The target is a bacterial adenylyltransferase SoFic-like C-terminal domain-containing protein.

Target sequence: MLTAIETTAILASMEKAKSIIQEKAPKIYSKDLLEVIFQNVYCKIGFLEQAGIAKRQTAASYLQVLEGLGLLEVIKIGKENYYMNKSLLKILKS

Starting nanobody, numbered sequentially along the chain: QVQLQESGGGLVQAGGSLRLSCAASGTTDSINFYGWYRQAPGKERELVAGIYSNGVTYYADSVKSRFTISRDNAKNTVYLQMNSLKPEDTAVYYCAAFESYYDDDDYWGQGTQVTVSS

The two are predicted to dock like this:
């Protein structure tokens, strides 16, 4: 169960990420993309595909842009890349 | 703190080329993004080209294949090579830098005028 403080912090984090993507990578921005990267503390290429945001190559390029902006951090576990939303993780762990 | 100094603007004939430079100084280690934006009179500012900390580049559709962004880390300088210039490219060009998600401030240069005559 999320607290009121956690809910407020998550909404602020989402609005900041929206503004950053719209200003620094406007072509990749969509509401669905913003929602997918905040649904869980991580996402994968498949999450973007399942959400209908982009096919595999384009979805991978979107995640690389978000990683390059510092919105996501890539961690390799086995042979798979996990794109961590560090802001969201920090909010939920506090 | 980061300071940005643009140079390389000027008047050029359609079909010509210019190279813009953005010299960055200060605490540049944590910059995740450099971008070239432009604003023509009466229009909103638009991102023309960007380069991210992981080396990925971004281009607006209107300049794709004509403009190239690059970075020289030894000189702390970002370049915009503009080829095949059109009158529609006439604008003030701004360099901007973005440090990280956790910082609130973008840094902006003063701008450099690019004028493309027909």
């Amino acid at each position: 169960m999320l607290t009121a403080i956690e809910t407020t912090a998550i909404l602020a984090s989402m609005e900041k990420a929206k503004s950053i993507i719209q200003e620094k990578a406007p072509k990749i921005y969509s509401k669905d993309l913003l929602e997918v990267i905040f649904q869980n503390v991580y996402c994968k290429i498949g999450f973007l595909e399942q959400a209908g945001i982009a096919k595999r190559q384009t979805a991978a390029s979107y995640l690389q842009v978000l990683e390059g902006l510092g919105l996501l951090e890539v961690i390799k576990i086995g042979k798979e890349n996990y794109y961590m939303n560090k802001s969201l993780l920090k909010i939920l762990k506090s | 703190q980061v300071q940005l100094q643009e140079s390389g603007g000027g008047l050029v004939q359609a079909g010509g080329s210019l190279r813009l430079s953005c010299a960055a100084s200060g605490t540049t280690d944590s910059i995740n993004f450099y971008g070239w934006y432009r604003q023509a009179p009466g229009k909103e500012r638009e991102l023309v080209a960007g380069i991210y900390s992981n080396g990925v580049t971004y281009y607006a559709d209107s300049v794709k294949s004509r403009f190239t962004i690059s970075r020289d880390n030894a000189k702390n300088t970002v370049y915009l090579q503009m080829n095949s210039l059109k009158p529609e490219d006439t604008a003030v060009y701004y360099c901007a830098a973005f440090e990280s998600y956790y910082d609130d401030d973008d840094y902006w240069g003063q701008g450099t005028q690019v004028t493309v005559s027909s």

Every structure and effect described here comes from a computed model of the interface, not from measurement.

## Round 1: N54G

Binder N54, in CDR2, hydrogen-bonds to target E67 and the Q64 backbone and rests against G68. What happens with N54G?

Result: The modelled interface deteriorates. Glycine makes no lasting contact, and binder S53 loses its hydrogen bond to target G68. The amide probably helps fasten CDR2 to this helix. The starting design remains the template, the best so far, on which each round builds.

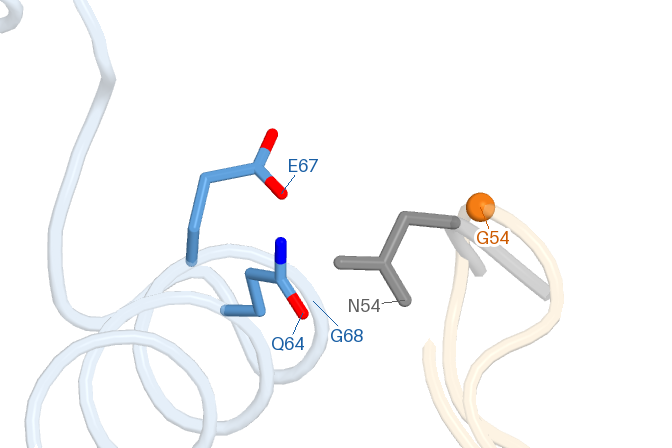
N54G beside target Q64, E67 and G68, with the old side chain gray, the new one orange and the target's residues blue. These views use one predicted model apiece and draw its polar contacts as dashes; a bond that most other predictions lack is treated as absent in the text.

## Round 2: N32D

In CDR1, N32 lies against target L69. How does N32D, similar in shape but charged, compare?

Result: It is predicted to diminish binding sharply, and the model finds no reliable placement for the nanobody. Holding a carboxylate against leucine may cost too much lost hydration.

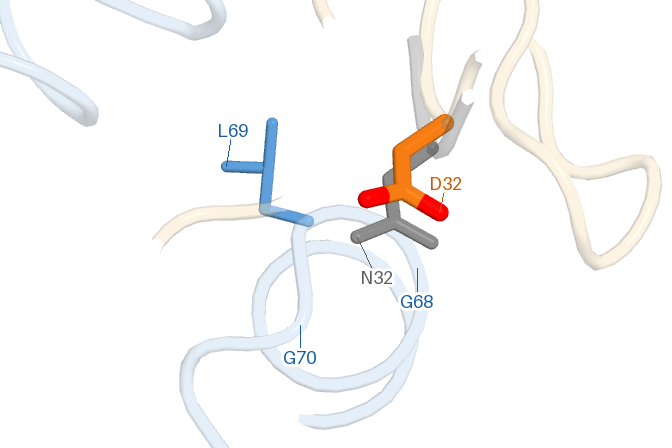
N32D with target G68, L69 and G70.

## Round 3: S53L

S53, in CDR2, hydrogen-bonds to the backbone of target G68. What does S53L do?

Result: This is expected to hurt badly. Leucine only grazes G68, and binder N32 loses contact with target L69. A bulky side chain that cannot hydrogen-bond seems ill suited to this close approach to the backbone.

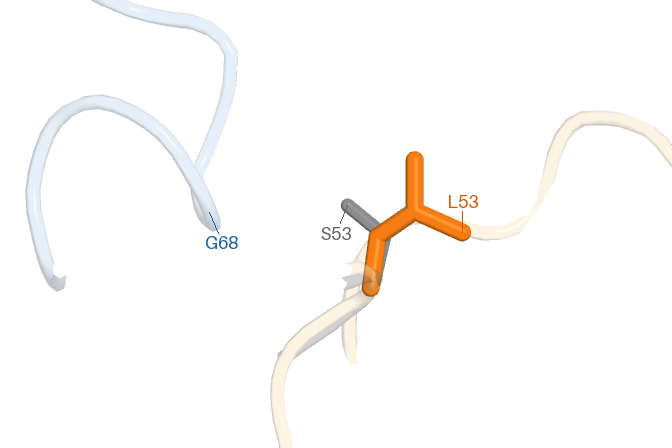
S53L next to target G68.

## Round 4: V56P

CDR2 residue V56 just brushes target Q64 and V65. What follows from V56P?

Result: The modelled interface improves. Proline settles against both residues, and binder Y52 gains packing on target K24, although binder D104 loses its salt bridge to target K16. Closer nonpolar contact, perhaps with a stiffer loop, may explain the gain. V56P enters the template.

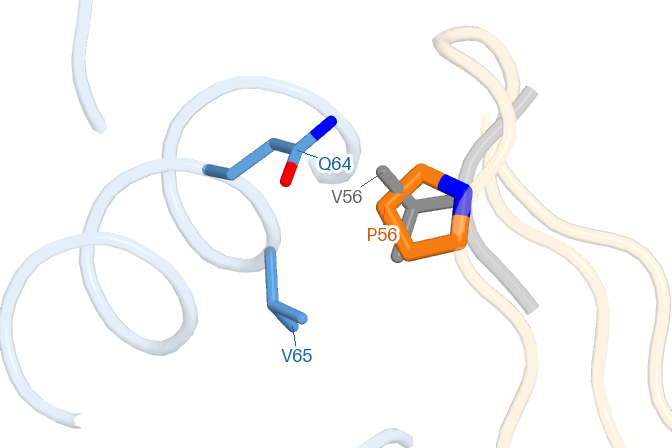
V56P with target Q64 and V65.

## Round 5: Y102E

In CDR3, Y102 makes only glancing contact with target K16, K86 and S87. How does Y102E fare near these lysines?

Result: Predicted binding diminishes greatly. Glutamate forms no salt bridge and merely skims K16, while binder D106 ends up near the like charge of target E23. The contacts hardly explain so large a loss; another acid may unsettle an already acidic loop.

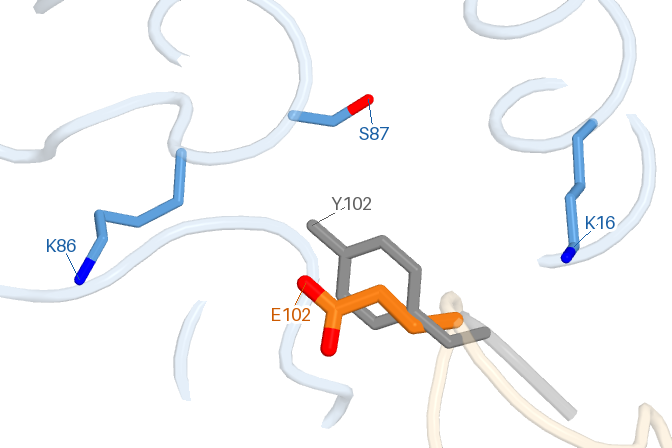
Y102E with target K16, K86 and S87.

## Round 6: Y52F/S53K/D103Y

Binder Y52 hydrogen-bonds to the target's K24 backbone and packs against K24, A25, V65 and L69. Binder S53 bonds to target G68, and D103 in CDR3 grazes target K16. What comes of Y52F/S53K/D103Y?

Result: The modelled interface deteriorates severely, leaving no trustworthy pose. Removing the CDR2 hydroxyls is a plausible cause, but this round cannot separate the substitutions.

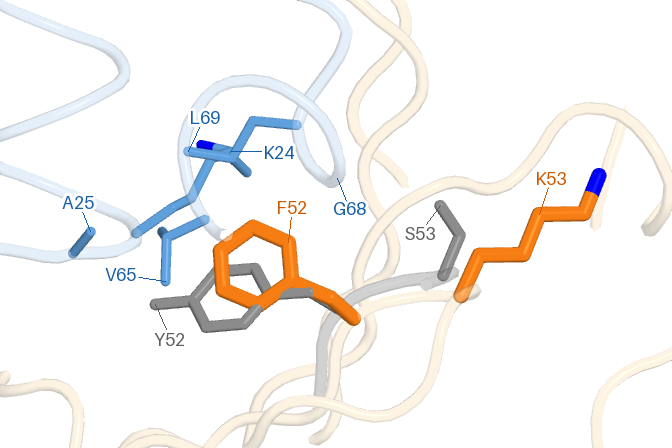
Y52F and S53K overlaid on the template's pose, with target K24, A25, V65, G68 and L69.

## Round 7: P56A/F98Y/D106G

P56 sits against target Q64 and V65. In CDR3, F98 contacts target I20, K24 and L69, and D106 forms a salt bridge with K24. Where does P56A/F98Y/D106G lead?

Result: The combination is expected to hurt considerably. Y98 hydrogen-bonds to target E23 and still touches K24, but alanine scarcely reaches Q64 and glycine gives up the salt bridge. Binder N32, F33 and Y98 all come away from target L69. Thinner packing and the missing charge pair could each contribute.

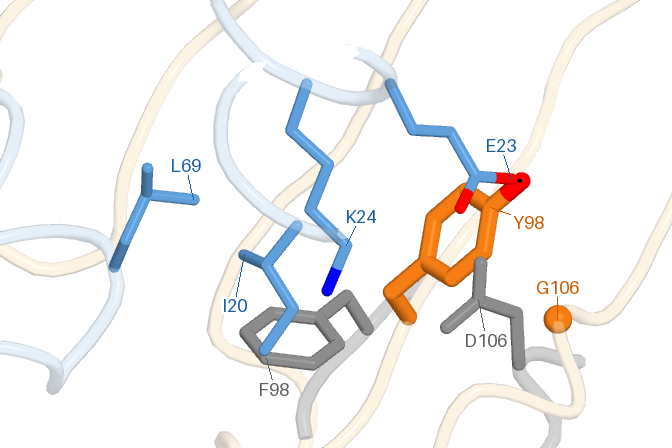
F98Y and D106G with target I20, E23, K24 and L69.

## Round 8: S53Q/Y59F/Y102R

Binder S53 bonds to target G68, the backbone of Y59 in CDR2 bonds to target K27, and Y102 lightly touches target K16, K86 and S87. What is the effect of S53Q/Y59F/Y102R?

Result: Binding is predicted to diminish steeply, and the nanobody cannot be placed with confidence. Glutamine may crowd position 53, and arginine may repel the target's lysines, though neither is tested alone.

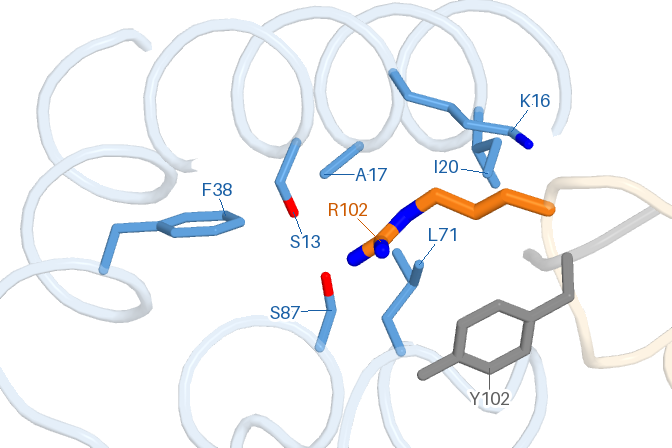
Y102R overlaid on the template's pose, with target residues including K16, I20, L71 and S87.

## Round 9: Y101E

Y101, in CDR3, nestles among target S13, K16, I20, L71 and S87. It hydrogen-bonds to the serines and, through its backbone, to K16. How does the complex respond to Y101E?

Result: The modelled interface deteriorates drastically. The nanobody shifts, and glutamate instead touches and hydrogen-bonds to target N81. The ring probably anchors CDR3 against I20 and L71, a hydrophobic site unsuited to a charge.

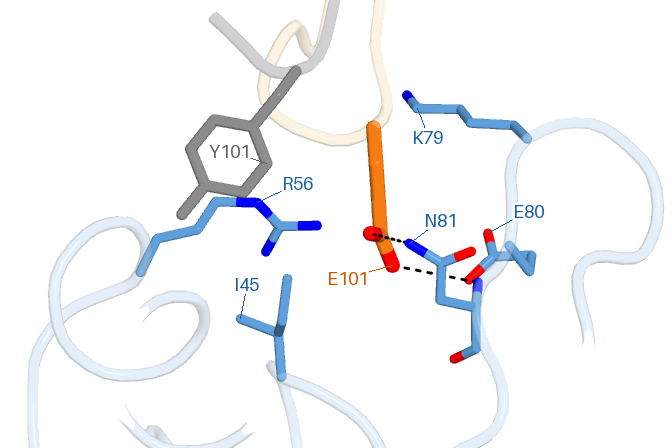
Y101E with the two designs superimposed, showing target residues including K79, E80 and N81.

## Round 10: Y52F

Binder Y52 packs against target K24, A25, V65 and L69 and hydrogen-bonds to the K24 backbone. What does Y52F do alone?

Result: It is expected to hurt greatly, with no dependable pose emerging. Only the hydroxyl is removed, so its hydrogen bond likely holds the ring in register. This substitution could by itself account for round 6.

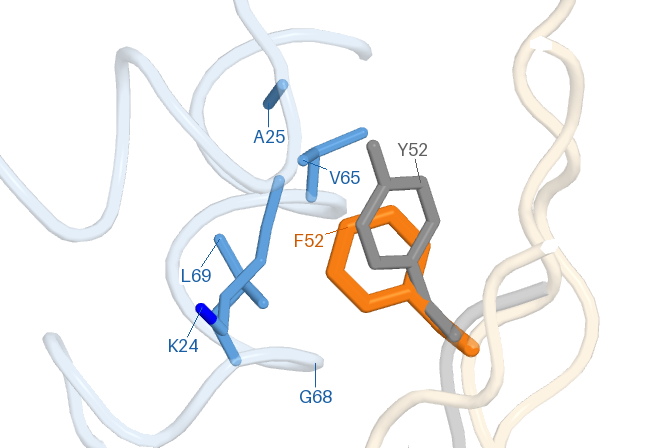
Y52F overlaid on the template's pose, with target K24, A25, V65, G68 and L69.

## Round 11: F33R

The CDR1 ring of F33 lies on target K24 and L69. What about F33R?

Result: A large drop in binding is predicted, and the model settles on no convincing arrangement. Arginine would put a positive charge beside lysine and strip the aromatic cover from leucine, both probably unfavorable.

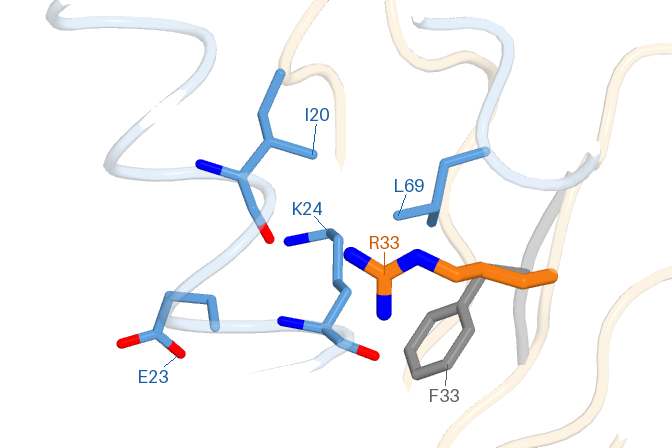
F33R overlaid on the template's pose, with target I20, E23, K24 and L69.

## Round 12: P56M/F98Y/Y101F

Binder P56 contacts target Q64 and V65, and F98 contacts target I20, K24 and L69. Binder Y101 fills the site by target I20 and L71, bonding to S13 and S87. How does P56M/F98Y/Y101F perform?

Result: The set is predicted to boost binding. M56 and Y98 keep their predecessors' packing. F101 gives up the bonds to the serines but adds contact with target A17, while binder Y102 settles on target S87. The ring at 101 seems to matter more than its hydroxyl, although no single substitution can take the credit. All three join the template.

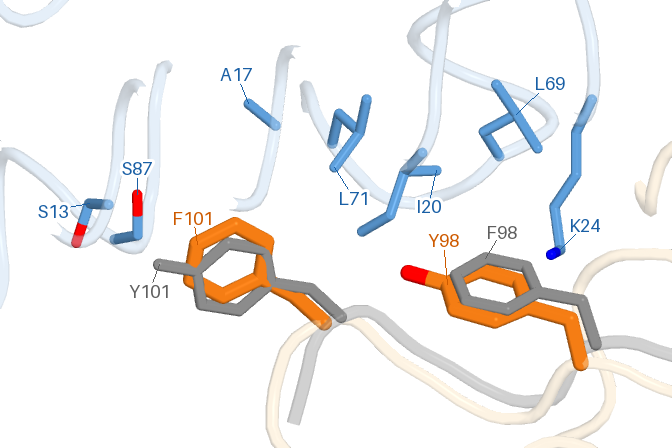
Y101F and F98Y with target S13, A17, I20, K24, L69, L71 and S87.

## Round 13: F33I/Y98F/D106E

Binder F33 and Y98 share target K24 and L69, with Y98 also reaching I20. Binder D106 pairs with K24, close to target E23. What results from F33I/Y98F/D106E?

Result: The modelled interface deteriorates heavily, and no credible pose remains. Earlier templates accommodate F98, so suspicion falls more on losing the ring at 33 or lengthening the acid at 106.

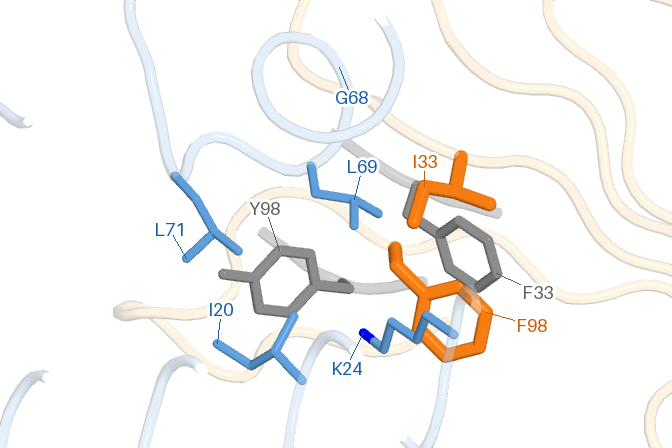
Y98F and F33I with target I20, K24, G68, L69 and L71.

## Round 14: S53T/Y59E/Y102N

Binder S53 hydrogen-bonds to target G68, Y59 bonds through its backbone to target K27, and Y102 now rests on target S87 and K90. What does S53T/Y59E/Y102N bring?

Result: Together they are expected to hurt. E59 keeps the backbone bond, but T53 touches G68 without bonding and N102 finds no stable partner. Binder F101 also loses target S13 and K16, suggesting that the neighboring tyrosine helps seat it.

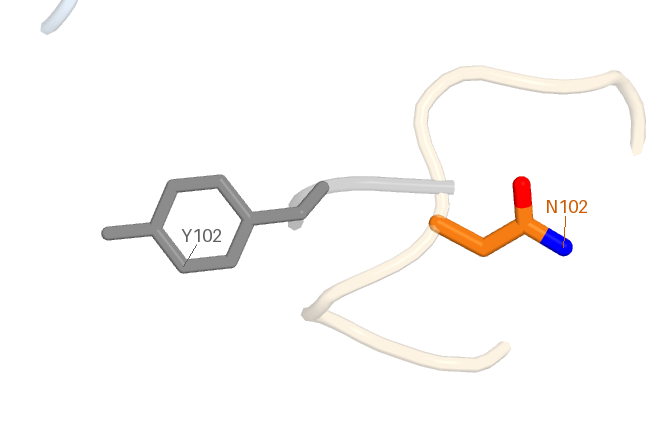
Y102N with the two designs superimposed and no target residue near enough to draw.

## Round 15: F33Y/Y52E/Y58H

Binder F33 covers target K24 and L69. Binder Y52 bonds to the K24 backbone and contacts target V65, G68 and L69, while Y58 in CDR2 lies on target P26 and K27. How does F33Y/Y52E/Y58H turn out?

Result: Predicted binding diminishes substantially. Y33 keeps its packing and takes over the bond to K24, but E52 touches only G68, and H58 moves to target A25 and V65. Given round 10, losing Y52 is a likely contributor.

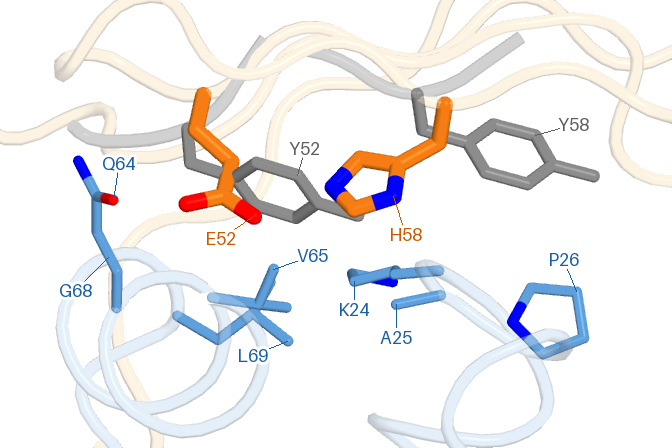
Y52E and Y58H with target residues including K24, A25, P26, V65, G68 and L69.

## Round 16: Y59E

The backbone of binder Y59 hydrogen-bonds to target K27. What does Y59E do on its own?

Result: The modelled interface is essentially unchanged, and the template keeps Y59. The bond persists, presumably because it needs no particular side chain. The loss in round 14 therefore points toward S53T, Y102N or both.

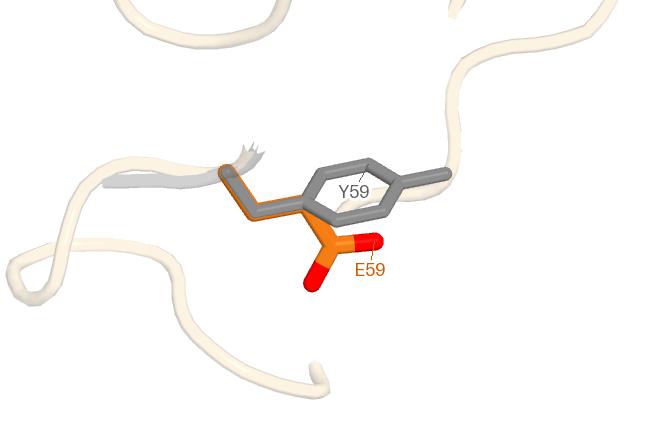
Y59E, with no target residue within drawing range.

## Round 17: N54S

Binder N54 still bonds to target E67 and the Q64 backbone while touching G68. How does the smaller polar residue in N54S compare?

Result: It is expected to hurt a great deal. Serine only skims these residues and makes none of the hydrogen bonds. As with glycine, the amide's reach and bonding appear to be what is missing.

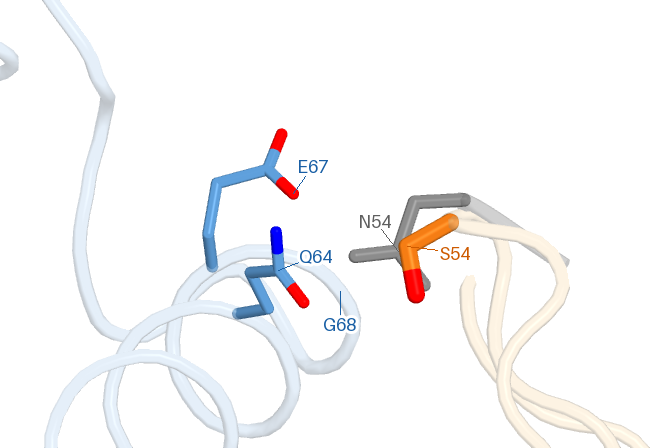
N54S with target Q64, E67 and G68.

## Round 18: N54Q/F101N/D103V

Binder N54 bridges target Q64 and E67, F101 packs into the site around target A17, I20 and L71, and the D103 backbone bonds to target K16. What happens with N54Q/F101N/D103V?

Result: The modelled interface deteriorates sharply. V103 retains the backbone bond, Q54 bonds to Q64 but not E67, and N101 makes no persistent contact. Vacating the hydrophobic site probably contributes, as in round 9, though the longer amide may share the blame.

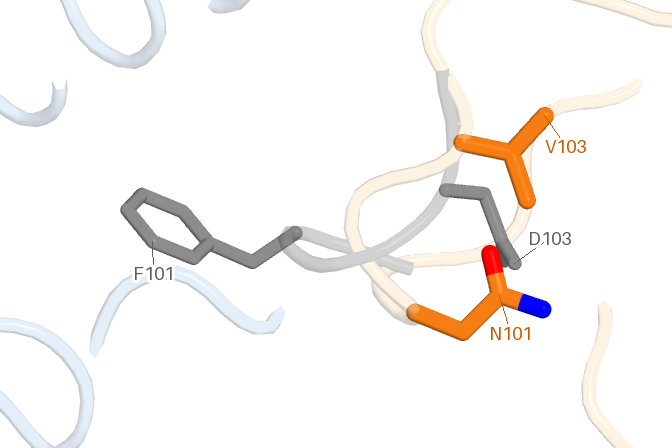
F101N and D103V with the two designs superimposed and no target residue near enough to draw.

## What this target wants

The best design is the template from round 12, which differs from the start by V56M/F98Y/Y101F. Its modelled interface is confident and greatly improved over the starting one.

Final sequence: QVQLQESGGGLVQAGGSLRLSCAASGTTDSINFYGWYRQAPGKERELVAGIYSNGMTYYADSVKSRFTISRDNAKNTVYLQMNSLKPEDTAVYYCAAYESFYDDDDYWGQGTQVTVSS

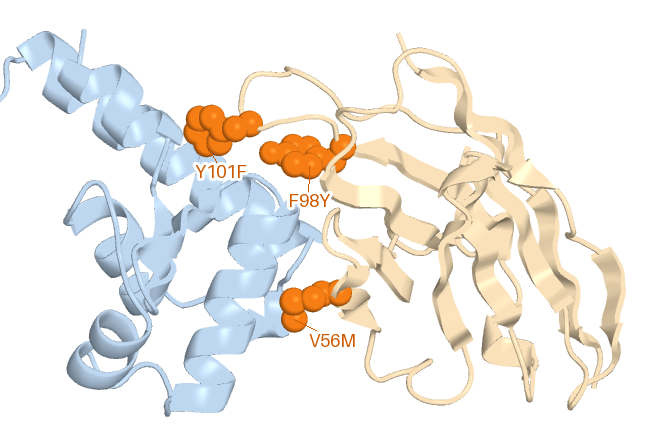
The final complex, with the target pale blue, the binder pale orange and the side chains that differ from the start as orange spheres.

The predictions favor aromatic rings over the target's nonpolar surface: binder F101 against target A17, I20 and L71, and binder F33 and Y98 over target K24 and L69. They also favor keeping tyrosine at binder 102 and a nonpolar side chain at 56, methionine or proline, that reaches target Q64 and V65.

In CDR2, the models prefer precise hydrogen bonding: Y52 with its hydroxyl to the target's K24 backbone, a small serine at 53 to target G68, and asparagine at 54 to target Q64 and E67. The best design also retains salt bridges from binder D61 to target K27 and from binder D106 to target K24, though neither is tested in isolation. Binder position 59, which bonds through its backbone, accepts glutamate.

The predictions argue against an acid at binder 32, 101 or 102, arginine at 33, removing the hydroxyl at 52, adding bulk at 53 and shortening the side chain at 54.